Scientist: A lone aspartate sits among the largely hydrophobic residues of this site on RecU, the Holliday junction resolvase from Spiroplasma.

The target sequence is: MHLPNNRGMFLETLLNYTIQKYFDHNIGLFFKRVVNIIPLEKNQHIITKSYFKEKTGCDYYGLYQGHYIEFEAKETNQQKFNLNNIKAHQLKQLALVKKHHGISFIIIYFHYYDRYFILSYQKLTEWIKLIPTKQIPVSFFEENGYELFLTLPNFLDFKPVLNQLINCI

The starting minibinder, 87 residues long, is: MSEGEIEAKAEIMRKVLRKQGLSEEEIDRVVALFLRAWREKDAAAAREAMQLIFELAGEEVMRPVMEQAGLPASLDATDEEFEEALR

The predicted pose of the binder on its target:
């Protein structure tokens, strides 16, 4: 019996399908940020010792219709989203992207509800500024975000939301 | 491919097939074949999954599902093509 311990891999696997579809059909150019390593020792062609370089950005970035896009993907098993799941460097990166007129947001998958949402950085900051709790209920995402749905052929198709976010610049 | 990645792919496949109207029993049959194909590198199971999806949901569902599974998406694909995709 396999326990459901693929936490953090489900949304990533799903998004990787979507960005591959966007690449294949020339819809947009997106990437999953790679983990950088610093090699310390080699034996011929094999790295035998290394360490991880400091993370500096969000999980996904890309170009869509000339706009720079960057976003973080998070999952939760809870009924509310805990803001502490967004690391400080990730929040800083989303802010910098917005400052430079890019489009930045988070994608959240709530396992409990089986629902997916985009929340723009701007709307996320409205919660942070106005609400003292770090636990964001799904109703905030319903009222202030954009719901996504799993469909063929593009899986978790976020292109329509990108079009709306572009119109708000 | 890690067991976590296999489990994620299977769960996505279940959700996709469910939205196409397949019953849970039909989904279980399809997913069991993909799990066997991935875990055991079983080309015959992969071909059987392709044929079963085609019969249950048609080419418009079968093709993108097989492509995302990293497997041949043509009913004319050879056993060698399935074996190579699973290598």
């Amino acid at each position: 019996m396999h326990l459901p311990n693929n936490r953090g891999m489900f949304l990533e696997t799903l998004l990787n399908y979507t960005i591959q579809k966007y690449f294949d059909h020339n819809i947009g150019l997106f990437f999953k940020r790679v983990v950088n390593i610093i090699p310390l020792e080699k034996n011929q062609h094999i790295i035998t010792k290394s360490y991880f370089k400091e993370k500096t950005g969000c999980d996904y970035y890309g170009l869509y219709q000339g706009h720079y896009i960057e976003f973080e993907a998070k999952e939760t098993n809870q009924q509310k989203f805990n803001l502490n799941n967004i690391k400080a460097h990730q929040l800083k990166q989303l802010a910098l992207v917005k400052k430079h007129h890019g489009i930045s947001f988070i994608i959240i998958y709530f396992h409990y509800y089986d629902r997916y949402f985009i929340l723009s950085y701007q709307k996320l900051t409205e919660w942070i500024k106005l609400i003292p709790t770090k636990q964001i209920p799904v109703s905030f995402f319903e009222e202030n975000g954009y719901e996504l749905f799993l469909t063929l052929p593009n899986f978790l198709d976020f292109k329509p939301v990108l079009n709306q976010l572009i119109n708000c610049i | 491919m890690s067991e976590g990645e296999i489990e994620a792919k299977a769960e996505i496949m279940r959700k996709v097939l469910r939205k196409q109207g397949l019953s849970e029993e039909e989904i279980d049959r399809v997913v069991a074949l993909f799990l066997r194909a991935w875990r055991e590198k079983d080309a015959a199971a992969a071909r059987e999954a392709m044929q079963l999806i085609f019969e249950l949901a048609g080419e418009e569902v079968m093709r993108p599902v097989m492509e995302q599974a990293g497997l041949p998406a043509s009913l004319d694909a050879t056993d060698e093509e399935f074996e190579e995709a699973l290598r």

How do the two meet?

Colleague: The binder's first and fourth helices face the target's helical F10, T13, L14 and Y17 and its loop residues L150, L152 and F155. The aspartate, D114, lies on a target strand. These structures and all effects on binding are a prediction model's plausible guesses, not measurements. Each step mutates the template, meaning the best design so far.

Scientist: What happens with K to A at position 15, in the first helix?

Colleague: The modelled interaction gets weaker. The lysine lies against the target's F10 and L150, hydrogen bonds to Y109 and forms a salt bridge with D114. Alanine only grazes F10 and L150 and makes neither polar link, which probably explains the loss despite new contacts elsewhere.

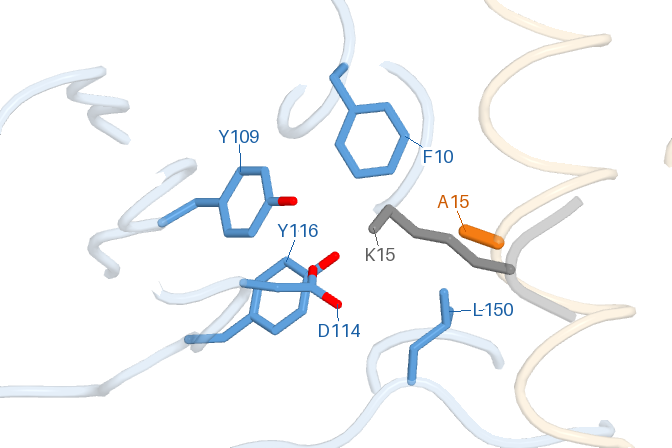
K to A at position 15 near F10, Y109, D114 and L150, with the old side chain gray, the new one orange and target residues blue. These views use one predicted model apiece and draw its polar contacts as dashes; a bond that most other predictions lack is treated as absent in the text.

Scientist: And I to F at position 12, together with V to Q at position 16?

Colleague: That design ranks far lower, and the binder sits differently. I12 normally nestles among the target's F10, T13, L14, Y17 and F155, while V16 meets L150, L152 and F155. Now the phenylalanine lies on the loop from L150 to L152, and the glutamine just brushes L150. Extra bulk or polarity may disrupt this hydrophobic center, but the two mutations cannot be separated.

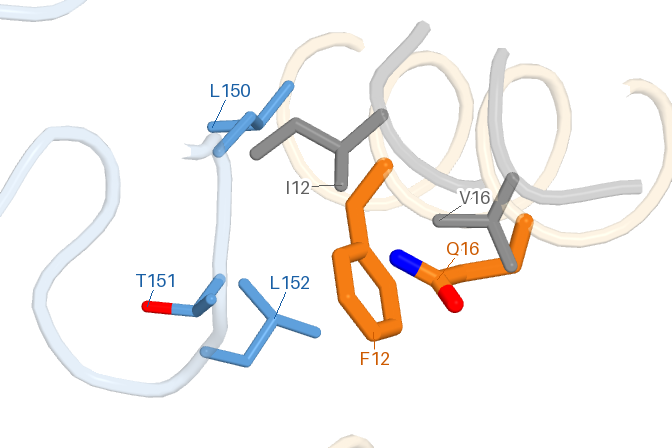
I to F at position 12 and V to Q at position 16 near L150, T151 and L152, with the old binder laid onto the new pose.

Scientist: What about Q to M at position 68, in the fourth helix?

Colleague: The modelled interface improves, and this becomes the template. Both side chains rest against the target's Y17 and F155. Methionine presumably suits those aromatic rings better because it replaces a polar amide with a flexible, nonpolar thioether.

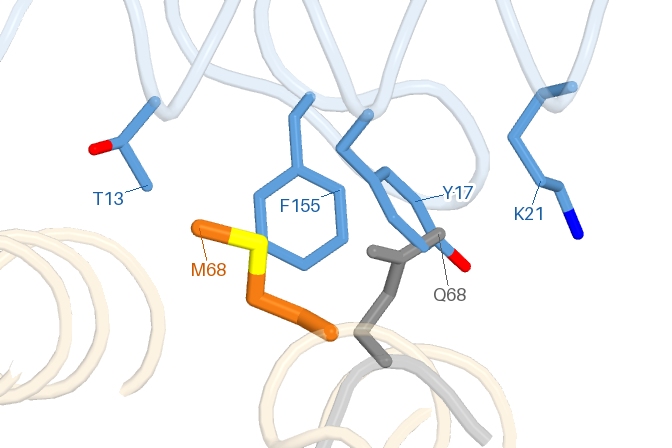
Q to M at position 68, with the target's Y17 and F155.

Scientist: How does K to L at position 15 fare?

Colleague: It is predicted to be strongly deleterious. Leucine keeps the contact with the target's F10 but loses L150, the Y109 hydrogen bond and the D114 salt bridge. Hydrophobicity apparently cannot replace lysine's reach and charge, though the contacts don't explain why the drop is so steep.

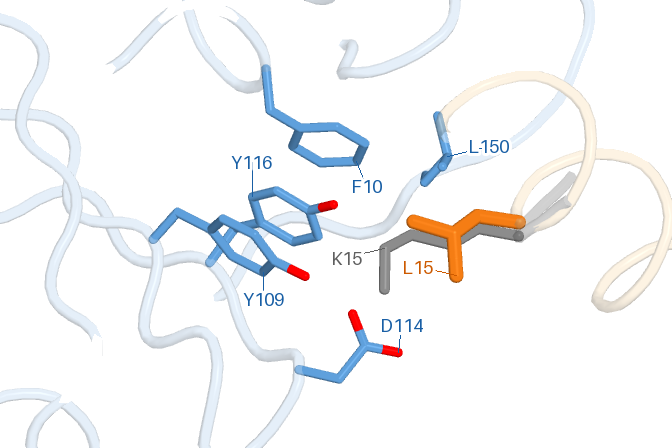
K to L at position 15, with the target's F10, Y109, D114 and L150.

Scientist: Take M to R at position 68.

Colleague: The calculation disfavors it, and the binding pose changes. The residue leaves the target's Y17 and F155, instead hydrogen bonding to the backbone of L150 and, through its own backbone, to that of L152. A charged group may fit the aromatic patch poorly. M68 stays.

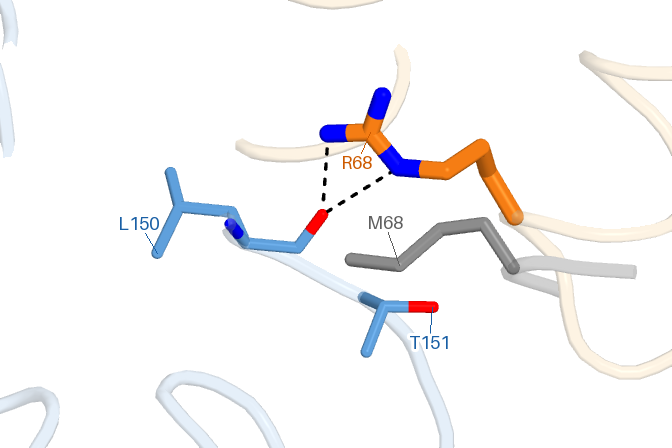
M to R at position 68 near L150 and T151, with the old binder laid onto the new pose.

Scientist: What does E to L at position 7 do?

Colleague: It is predicted to be neutral. The glutamate, early in the first helix, skims the target's N6, whereas leucine leans on N5. A nonpolar contact with a polar residue at the margin seems to add little, so E7 remains.

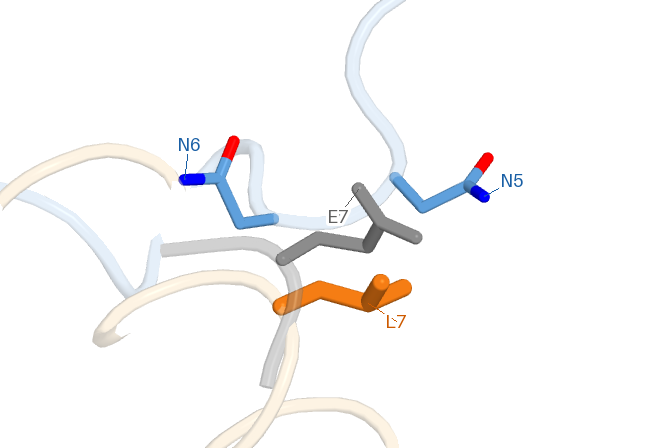
E to L at position 7, with the target's N5 and N6.

Scientist: And K to E at position 15?

Colleague: The modelled interface deteriorates. Glutamate still meets the target's F10, but it loses Y109 and L150 and puts a negative charge near D114. The binder's K19 takes up a salt bridge with D114, apparently without making up the difference. Alanine, leucine and glutamate all give up lysine's polar links, a likely shared cause.

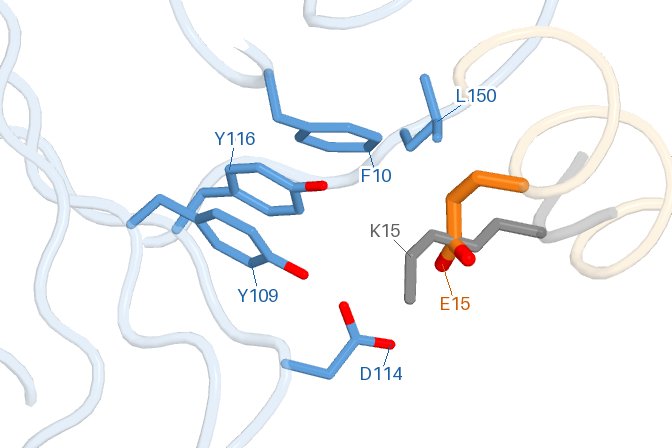
K to E at position 15, with the target's F10, Y109, D114 and L150.

Scientist: One helical turn along, what about K to F at position 19?

Colleague: It ranks lower. The lysine lies along the target's L150, while the phenylalanine contacts T151 instead. A flexible chain may follow the leucine's surface better than a rigid ring does. The template keeps K19.

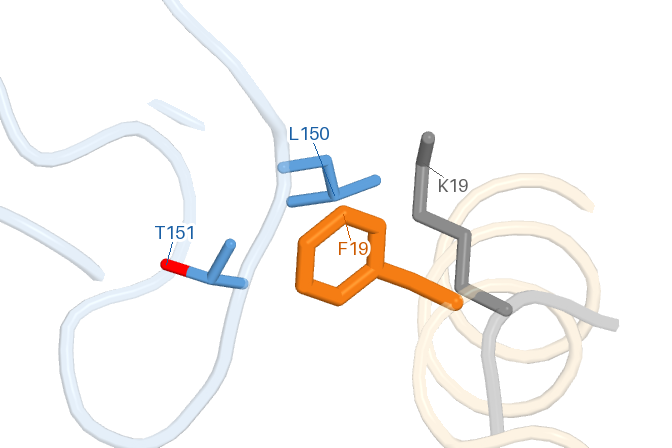
K to F at position 19, with the target's L150 and T151.

Scientist: How about its neighbor, Q to I at position 20?

Colleague: The modelled interaction is essentially unchanged. Either residue touches the target's L152, and making this contact more hydrophobic brings no evident gain. Q20 is retained.

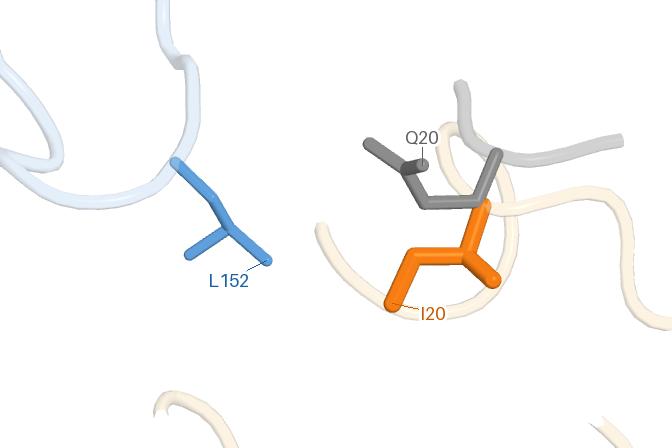
Q to I at position 20, with the target's L152.

Scientist: Back in the fourth helix, what comes of V to E at position 65?

Colleague: It is heavily disfavored, and the binder can no longer be placed reliably on the target. The valine has no consistent target contact in this template, so lost contacts don't explain it. A charge might be unwelcome near the target's hydrophobic loop, or might disturb the binder's own packing.

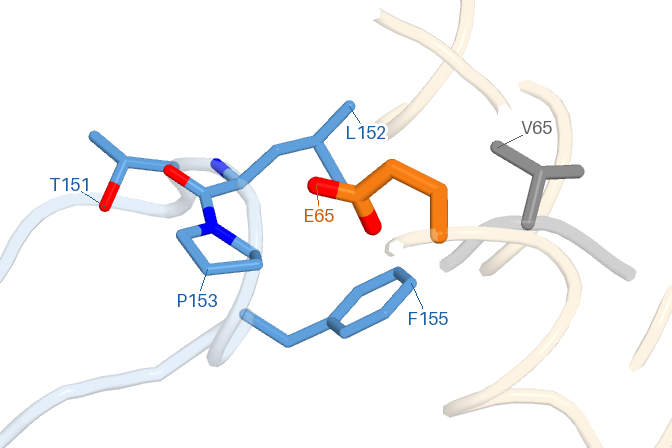
V to E at position 65 near L152, P153 and F155, with the variant laid onto the earlier design's pose.

Scientist: What about A to V at position 8?

Colleague: The modelled interaction gets stronger. Alanine reaches only the target's T13, whereas valine also meets M9 and F10. Its branched side chain probably fills spare room between the first helix and the target's helix. V8 joins M68 in the template.

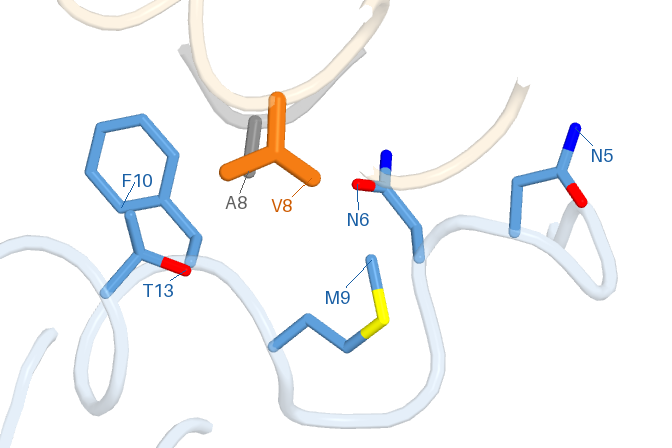
A to V at position 8, with the target's M9, F10 and T13.

Scientist: Suppose a step combines K to V at position 9 with L to A at position 22.

Colleague: The pair is predicted to be beneficial, and both mutations are carried forward. The binder's K9 hardly reaches the target's Y17, but valine settles against the ring. Position 22, in a binder loop, makes no lasting target contact either way. The fourth helix also changes its contacts: M62 and V65 replace V61 and P64 against the target's L152, and P64 meets F155. Either mutation, or both, could be responsible for the gain.

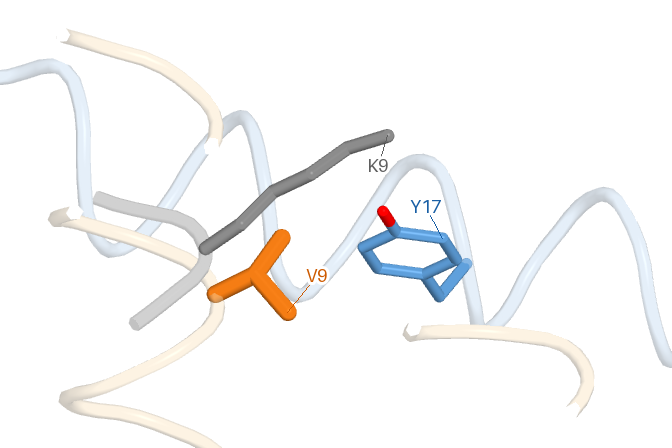
K to V at position 9, with the target's Y17.

Scientist: Then what does M to W at position 62 do?

Colleague: The modelled interface deteriorates. Methionine touches the target's L152, while tryptophan finds no stable partner on the target. The binder's Q20 and V65 lose L152 too, although V61 regains it and P64 reaches the target's K21. The large ring seems to unsettle the packing around that leucine, so M62 stays.

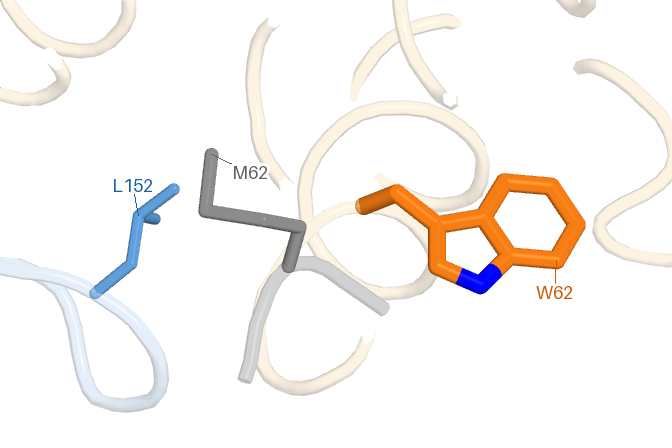
M to W at position 62, with the target's L152.

Scientist: And M to F at position 68?

Colleague: It ranks about level with the template. Phenylalanine keeps the target's Y17 and F155 and adds T13. The hydrogen bond from this position's backbone to Y17 goes, while the binder's P64 and E67 form their own to that tyrosine, and I12 replaces P64 against F155. These exchanges may cancel out. Either nonpolar side chain appears acceptable, and M68 remains.

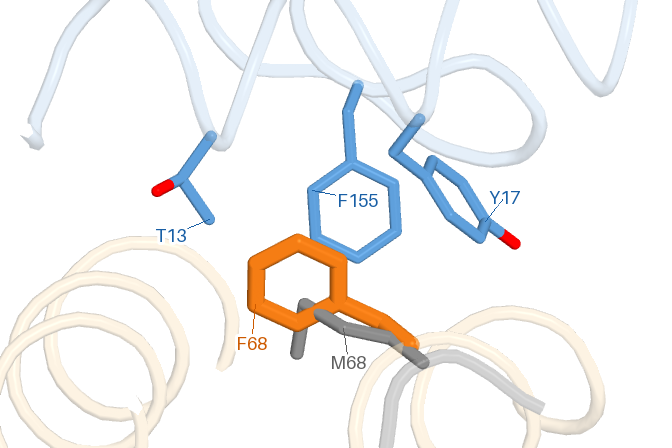
M to F at position 68, with the target's T13, Y17 and F155.

Scientist: What about E to V at position 5?

Colleague: The calculation is indifferent to it. The binder's E5 has no regular contact with the target, and valine only grazes the target's M9, probably too lightly to matter. It is not adopted.

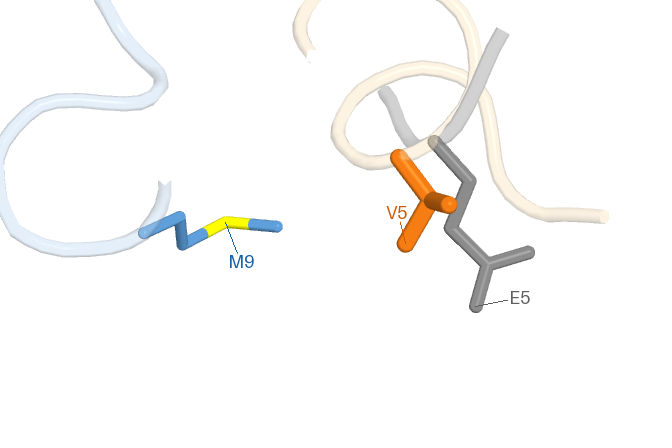
E to V at position 5, with the target's M9.

Scientist: And E to K at position 11?

Colleague: That is predicted to be neutral, so E11 stays. Both side chains lie against the target's F10, which suggests that their carbon stems supply the contact and the sign of the charge matters little.

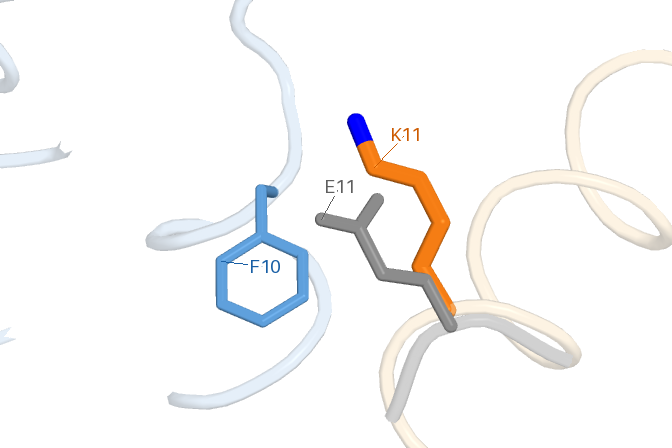
E to K at position 11, with the target's F10.

Scientist: Which design is best overall?

Colleague: The one with A to V at position 8, K to V at position 9, L to A at position 22 and Q to M at position 68. It ranks far higher than the start, and its interface is predicted with confidence.

Its sequence is: MSEGEIEVVAEIMRKVLRKQGASEEEIDRVVALFLRAWREKDAAAAREAMQLIFELAGEEVMRPVMEMAGLPASLDATDEEFEEALR

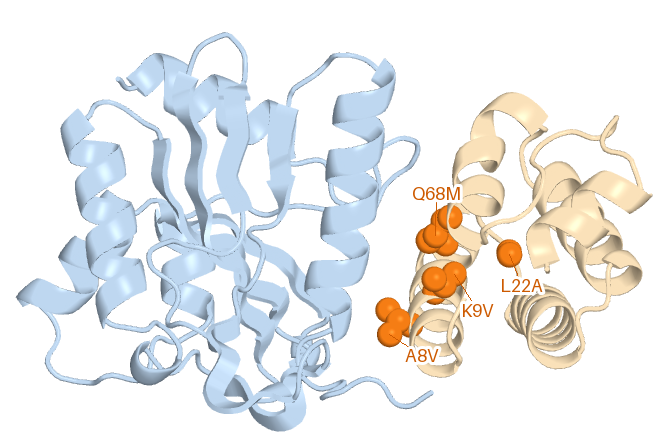
The whole final complex, with the target pale blue, the binder pale orange and the side chains that differ from the start as orange spheres.

Scientist: So what does this target want from a binder?

Colleague: The predictions favor a closely fitted hydrophobic face with a well-placed positive charge. In the first helix, that means valine at 8 against the target's F10 and T13, and lysine at 15, reaching past F10 and L150 to D114. I12 and V16 form the center, and V9 meets the target's Y17, though none of these three is tested alone. K19 lies along the target's L150.

In the fourth helix, the calculation favors methionine or phenylalanine at 68 against the target's Y17 and F155, with M62 and V65 against L152. P64 meets the target's P153 and F155, and E67 pairs with its K21.

It disfavors removing the lysine at 15, aromatic bulk at 19 or 62, glutamate at 65, arginine at 68, and phenylalanine at 12 combined with glutamine at 16. Added hydrophobicity at 5, 7 or 20 brings no predicted benefit, so nonpolar side chains seem to pay only where they fit the target's surface.